# Side-chain swaps in a minibinder against aralkylamine N-acetyltransferase

The starting design is a 63-residue minibinder that sets three helices and its terminal loops against Drosophila aralkylamine N-acetyltransferase.

Starting design: MKPPMYDDDWYPLMDSANFSDEQWDALEELMDRDGTPSELTVELTPEQRAAVERLFDYRAWLQ

Target: MSSESGETDGIVIRVMNVSDFQDAKKAMGGNVNNDEPLDTACGRYVRKGSEQEDDEYHISMVEQGTSLVAIDEKNGGRIVGIVLAAAHTPSDLNRYSKGVKALTDFERIDIFIAKVENEANLYQRYGVSKLLCSHITNVDATMRGKGLGARLTVALIDVARSKGYPLLVANCTSFYSARQKQALGMECVYKIAYEDYKDENGQVVFNPPKPHTHVRVMAIKL

Predicted starting complex, target first:
Amino acid sequence: MSSESGETDGIVIRVMNVSDFQDAKKAMGGNVNNDEPLDTACGRYVRKGSEQEDDEYHISMVEQGTSLVAIDEKNGGRIVGIVLAAAHTPSDLNRYSKGVKALTDFERIDIFIAKVENEANLYQRYGVSKLLCSHITNVDATMRGKGLGARLTVALIDVARSKGYPLLVANCTSFYSARQKQALGMECVYKIAYEDYKDENGQVVFNPPKPHTHVRVMAIKL
Amino acid sequence: MKPPMYDDDWYPLMDSANFSDEQWDALEELMDRDGTPSELTVELTPEQRAAVERLFDYRAWLQ
């Protein structure tokens, strides 16, 4: 559903501009990926990534014109939700060398995601040469439980279609995000249990709490 | 640089309902087969059932 809610609840969804980024980050508690299950389960690494590097990565997604903000117009235009999404191509499948060791919390997660993407191999499965990947959907804590994440995802589907993407994909790390995407018509094309993902020493890498037991690759043809 | 992916629209309701591991396993199986709450054989409290029905009600995700 492509909807521009207006006076009914005062929430408007629009394309995020780079100028929105710092307000979005602040609204999400100083981190656009706040409360992410794998982040909480990751543990410590020798080197932490810099805030500047994190911001540059996220801003690069915003620059593509495929990210969204939810604006509460009845409360001074406050940002209450976001989606960060960006193009993904086959070359992204090869961003890590075989046997690479993670140096940071980011790399520990992203090496896993790259493995998941390679195993799902959506390019072969769907016969496409590019896709839009939804990386982050986050909602202000006071606005959770009201369906805003789903409204943002519906709007993202419309943006992806208008920009000519043949496929929208989300690597859902939580039970709730997987169920939301399923309810919106996305299908699970690949999943792996966190319990089955082990390092070179046979140790489970991620141990988030129930109900977060699997990553699920959710996809919808556009 | 943190990649994906957190969406917690139903997080407050589902967290407050105190589901057991057996109940979570049943919900996960239901989702994976694209089923409906009426198919659940595990017992749920009224609060748990209300939360599950909202999670699986398509219209709730659009509001």

Binder helix 1 lies between the target's R144–G147 loop and Y176. Helix 2 rests W24 and M31 against target F175 and pairs its acidic residues with target K191, K210 and R216. Helix 3 meets target R179, and the tail covers target A183.

All structures and outcomes here are computed, so a prediction rather than an assay decides each ranking. Each trial modifies the current lead, the best design so far, and is compared with it.

## Trial 1: M1R and Y6T

Q: What do these swaps in the N-terminal loop do?

A: The design ranks far worse. Binder M1 lies against target Y57 and F106, and binder Y6 against target D35, but neither replacement finds a steady partner. The pose shifts, and the cost cannot be assigned to either swap.

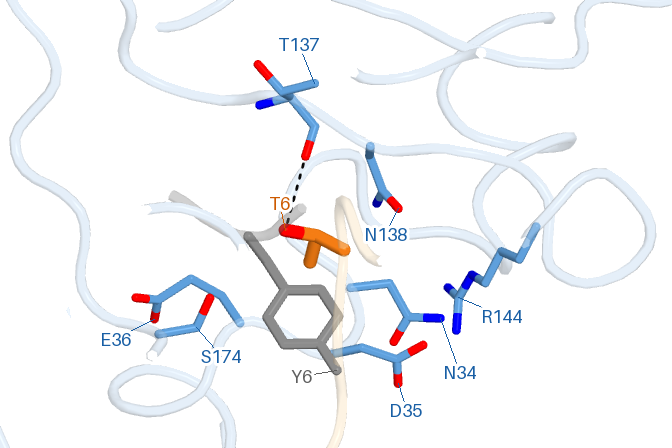
Y6T near target D35, R144 and S174, with the old side chain gray, the new one orange and target residues blue. Here and below, any dashes link polar atoms that lie close in one sampled model; the text follows the consensus of the predictions, so the two can differ.

## Trial 2: W24Y and L27Y

Q: How does helix 2 fare with two tyrosines?

A: Computed binding drops sharply. In the current lead, W24 spans target F175, Y176, K210 and P211, while binder L27 grazes target F175. The variant cannot be placed reliably, so lost ring surface and crowding are only possible explanations.

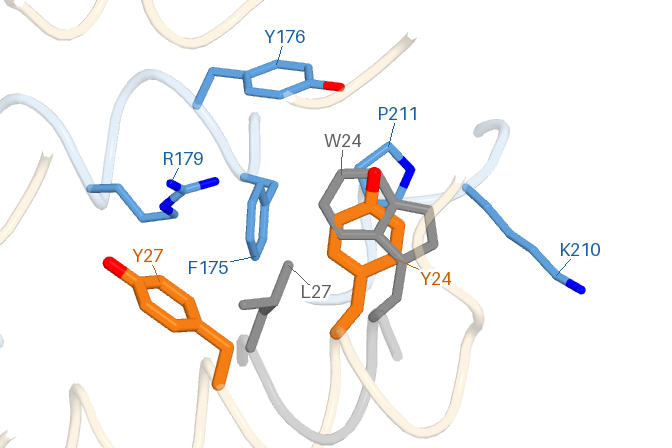
W24Y and L27Y beside target F175, Y176, K210 and P211.

## Trial 3: Y6D

Q: What if binder Y6 becomes a small acid?

A: The design is far inferior by the score. Position 6 trades contact with target D35 for a hydrogen bond to the backbone of target G147. The binder shifts, and its D15 and W24 lose target Y176, which may outweigh the new bond.

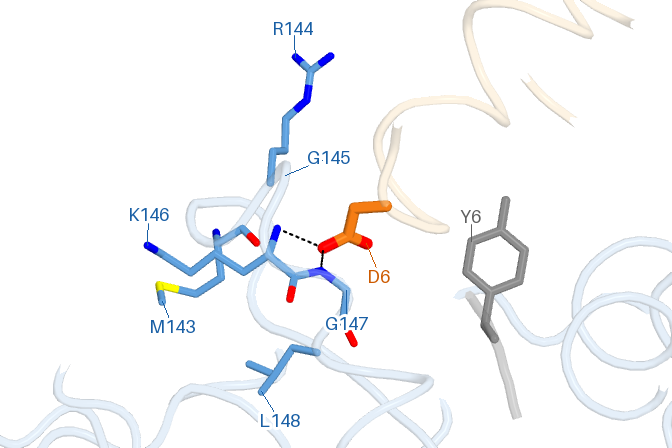
Y6D near target R144 and G147, with the old binder laid onto the new pose.

## Trial 4: D9E

Q: Does lengthening this acid matter?

A: Yes, it ranks worse. Binder D9 sits against target G147, whereas E9 only brushes the surrounding residues. The pose shifts and binder Y58 leaves target L184, suggesting that the longer chain fits poorly beside this loop.

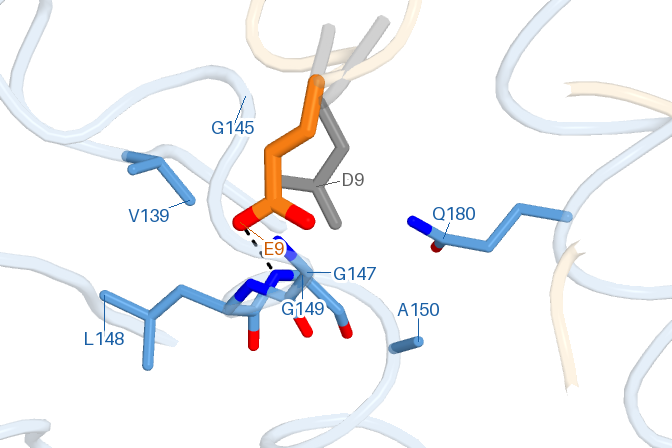
D9E among target G145, G147, A150 and Q180.

## Trial 5: D9S and W61T

Q: What follows when both positions become small and hydroxyl-bearing?

A: The design is much less likely to bind, by the model. The swaps remove the side chain facing target G147 and the ring covering target A150, Q180 and A183. No dependable pose emerges to show which matters more.

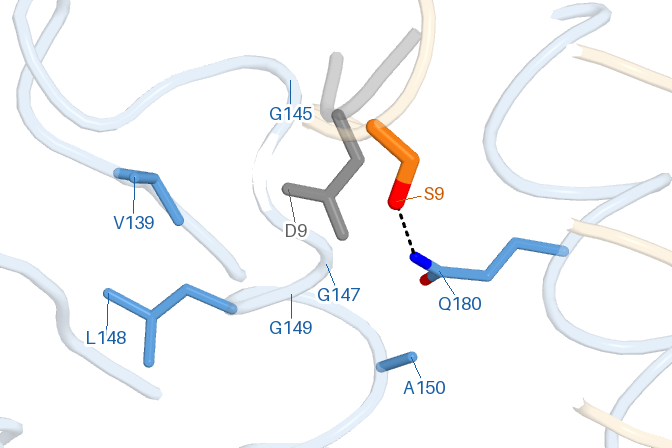
D9S near target G145, G147 and G149.

## Trial 6: D9E and F56W

Q: How does D9E fare alongside a larger ring in helix 3?

A: The pair ranks far worse. In the current lead, F56 leans on target R179 and forms a backbone hydrogen bond with it; the variant's placement is uncertain. D9E alone costs less, so the bulkier tryptophan probably adds harm.

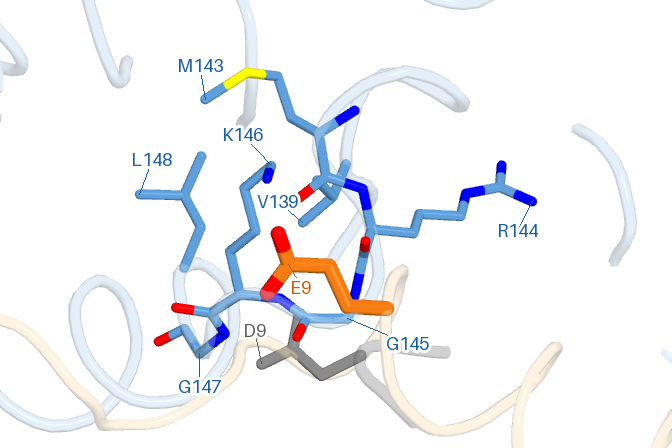
D9E near target R144 and G147, with the variant laid onto the earlier design's pose.

## Trial 7: D34G and Y58P

Q: What do glycine and proline do in the binder's loops?

A: They are predicted to stabilize the complex, and both are carried forward. Binder G34 only skims target Q182, and P58 gives up the tyrosine's packing against target A183 and L184. Elsewhere, binder Y11 gains target D35. These contacts hardly explain the gain; altered loop shape might.

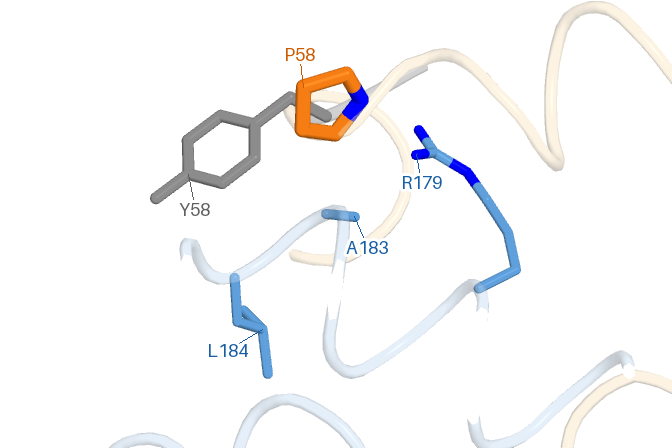
Y58P beside target R179, A183 and L184.

## Trial 8: Y11A

Q: What happens without the ring of binder Y11?

A: The ranking is about the same, and the current lead stays. Alanine loses target D35 but still reaches target Y176, so the ring appears dispensable in this pose.

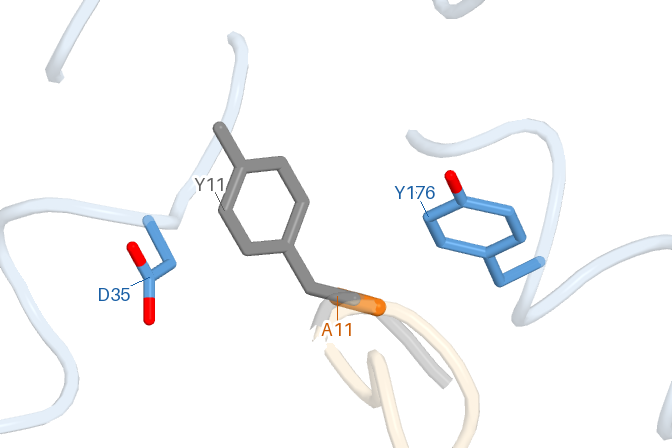
Y11A with target D35 and Y176.

## Trial 9: M31V and L62K

Q: How do a branched residue in helix 2 and a charge in the tail fare?

A: Computed binding goes down steeply. Binder V31 keeps target F175, R179 and Q182 but lacks methionine's reach to target A178 and R216, and the pose shifts. Binder position 62 has no stable contact before or after. Lost reach is a plausible cause, though neither swap is isolated.

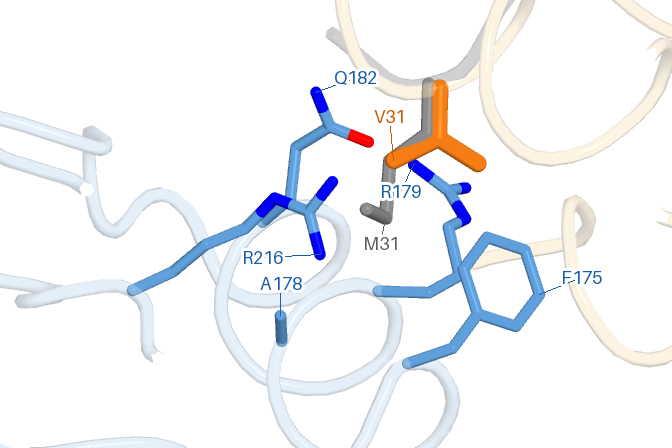
M31V among target F175, A178, R179 and R216.

## Trial 10: W24F

Q: Can phenylalanine stand in for binder W24?

A: No, the variant is far inferior by the score. The smaller ring retains target K210 and P211 but loses target F175 and Y176. In this pose, tryptophan's fused rings seem necessary to bridge the target's loop and helix.

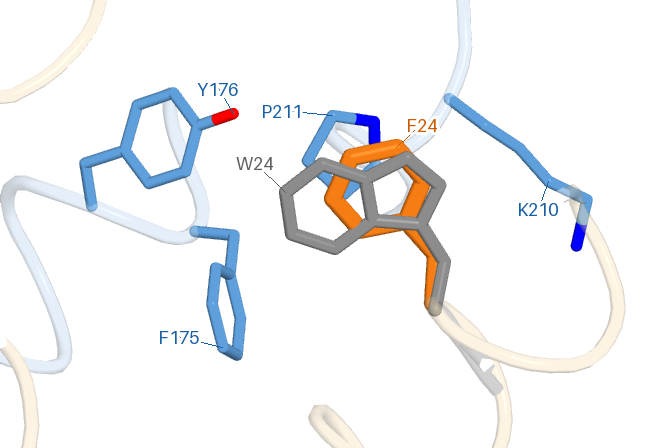
W24F with target F175, Y176, K210 and P211.

## Trial 11: D9Q and D21E

Q: What if two aspartates give way to longer polar residues?

A: The design ranks worse. Binder Q9 settles against target R144 and G145, but binder E21 loosens on target K210. The pose shifts, breaking the salt bridge from binder K2 to target D39. Either swap could be responsible.

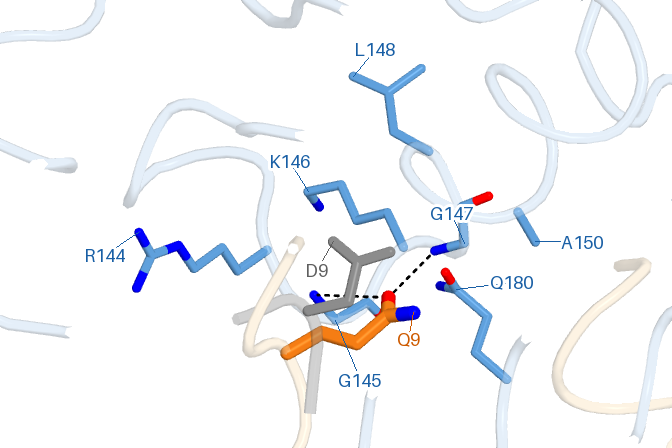
D9Q near target R144, G145 and G147.

## Trial 12: W10F and A17L

Q: How does helix 1 respond to a smaller ring and a larger aliphatic residue?

A: Computed binding goes up, and this becomes the current lead. Either ring at binder position 10 only grazes target Y176, and position 17 has no consistent target partner. Binder M5 gains target I136 and binder E28 gains target F175, so the pair may act indirectly, through helix packing.

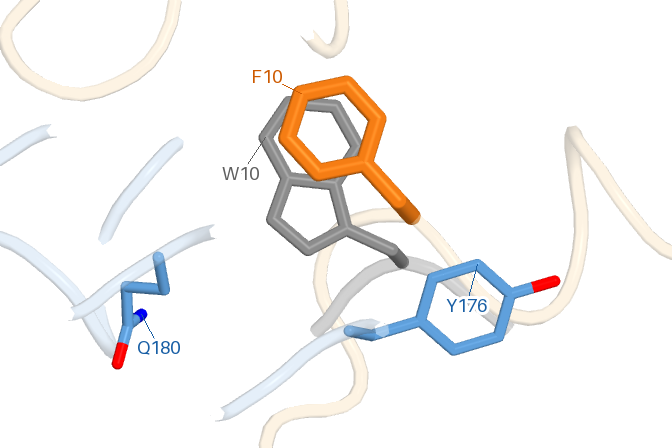
W10F beside target Y176 and Q180.

## Trial 13: Y6D

Q: What does aspartate at binder position 6 do in the current lead?

A: It ranks better and is kept. Where Y6 now rests on target S174, D6 hydrogen-bonds to the backbone of target G147, L148 and G149. Backbone NH groups at the start of a helix generally suit a carboxylate.

The pose shifts, bringing binder P4 onto target K146 and binder D7 onto target Y176, while binder M1 and M5 lose contacts. The same swap ranks far worse in trial 3, so the intervening swaps apparently let the binder use this site at less cost.

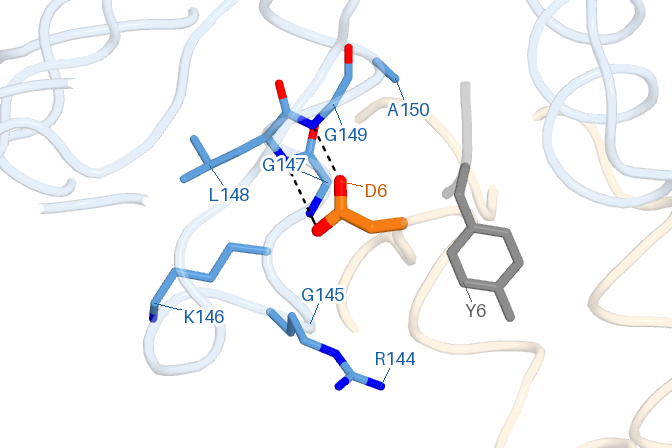
Y6D with target G147, L148 and G149, the old binder laid onto the new pose.

## Trial 14: D7P and Y11A

Q: What comes of placing proline and alanine in helix 1?

A: Computed binding is essentially unchanged, and neither swap is kept. Binder P7 holds target Y176 and exchanges target S177 for Q180, while binder A11 loses target H212. Target G147 loses its hydrogen bond to binder D6 but gains one with the backbone of binder P4, so the changes may cancel.

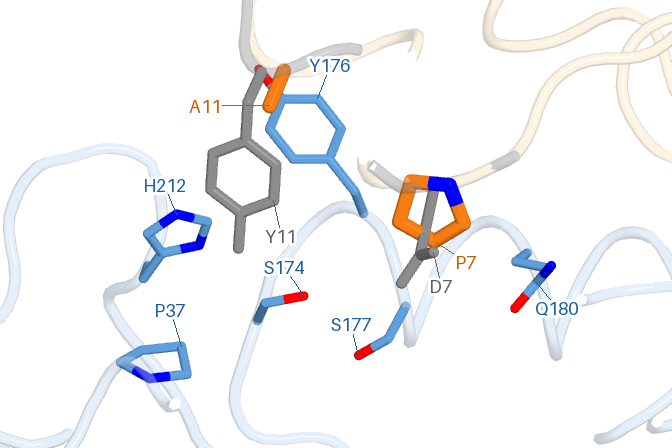
D7P and Y11A near target Y176, S177, Q180 and H212.

## Trial 15: Y11A

Q: How does Y11A fare alone in the current lead?

A: It is predicted to destabilize the complex. Alanine keeps target Y176 but loses target H212, and binder P4, D6 and L27 also shed contacts. Unlike in trial 8, the ring seems useful in this pose. The comparison with trial 14 suggests that D7P offsets its removal.

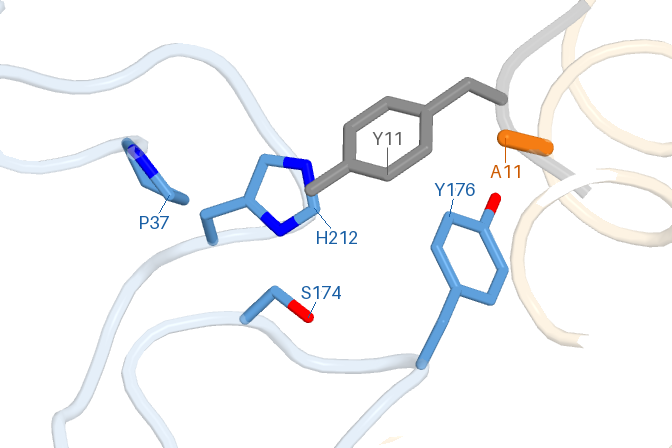
Y11A near target Y176 and H212.

## Trial 16: D7P and F10W

Q: What if D7P comes with a return to tryptophan at position 10?

A: The design ranks about level with the current lead, which stays. Either ring lies against target Y176, and binder P7 adds target Q180. Binder D6 exchanges a hydrogen bond to the backbone of target G147 for one to target A150, with no evident net benefit.

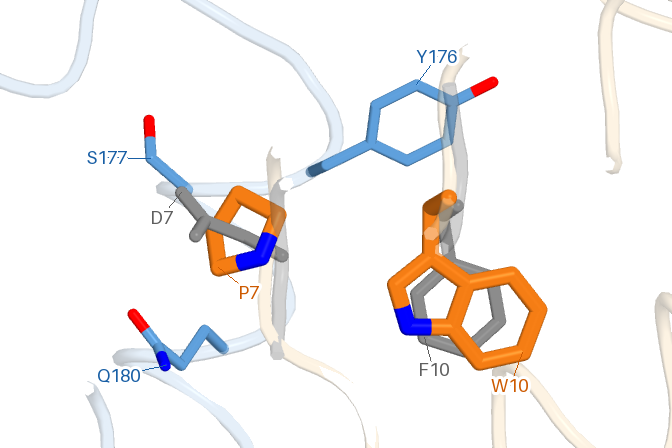
D7P and F10W beside target Y176, S177 and Q180.

## Trial 17: F10D and D32M

Q: What happens when helix 1 gains an acid and helix 2 loses one?

A: The design is far less likely to bind, by the model. It adopts a different pose, with binder D10 leaving target Y176 for target G145, G147 and G149. Uncharged binder M32 cannot keep the salt bridges to target K191 and R216. Both losses may contribute.

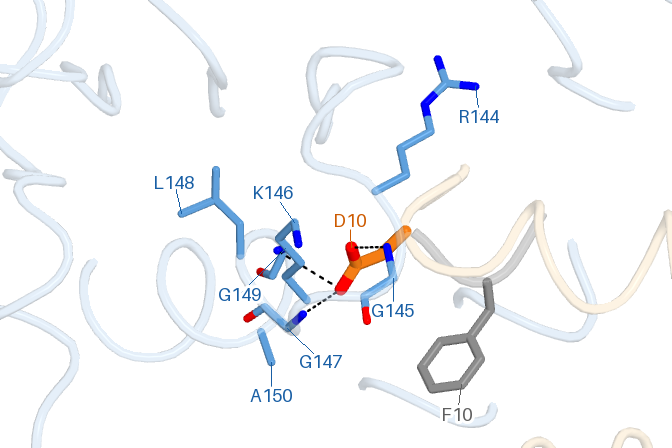
F10D near target G145, G147 and G149, with the old binder laid onto the new pose.

## The best design

The design from trial 13 is the best overall and ranks far better than the start, with a confidently predicted interface. It carries Y6D, W10F, A17L, D34G and Y58P.

Final design: MKPPMDDDDFYPLMDSLNFSDEQWDALEELMDRGGTPSELTVELTPEQRAAVERLFDPRAWLQ

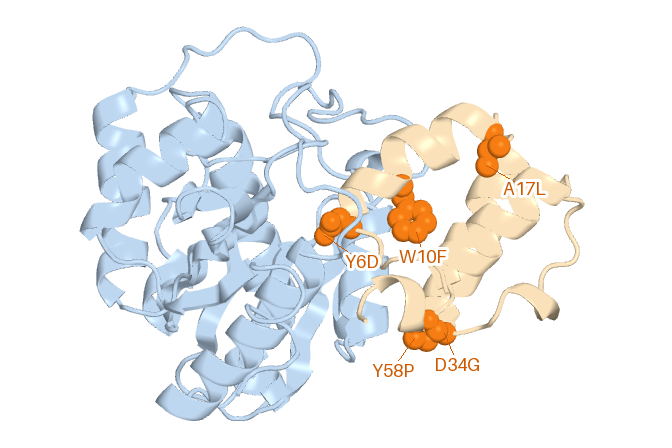
The whole final complex, with the target pale blue, the binder pale orange and side chains that differ from the start as orange spheres.

## What this target wants from a binder

The predictions favor large hydrophobic side chains around target F175 and Y176 and the neighboring K210–P211 loop. Binder position 24 does best with tryptophan, while methionine at 31 reaches across target F175, A178, R179 and R216. Aromatic residues at binder positions 10 and 11 cover target Y176, and binder L55, F56 and W61 gather around target R179.

Around this patch, the favored design places acids: binder D25 pairs with target K210, binder E28 with target R216, and binder D32 with target K191 and R216. Aspartate at binder position 6 suits the target's G147–G149 backbone, but is favored only in the design already carrying F10, L17, G34 and P58.

The predictions argue against shrinking binder W24, lengthening D9, or removing the Y11 ring alone once D6 is in place. Shortening binder M31, neutralizing D32, making F10 acidic, enlarging F56 and shrinking W61 also look risky, though each appears only in a paired swap.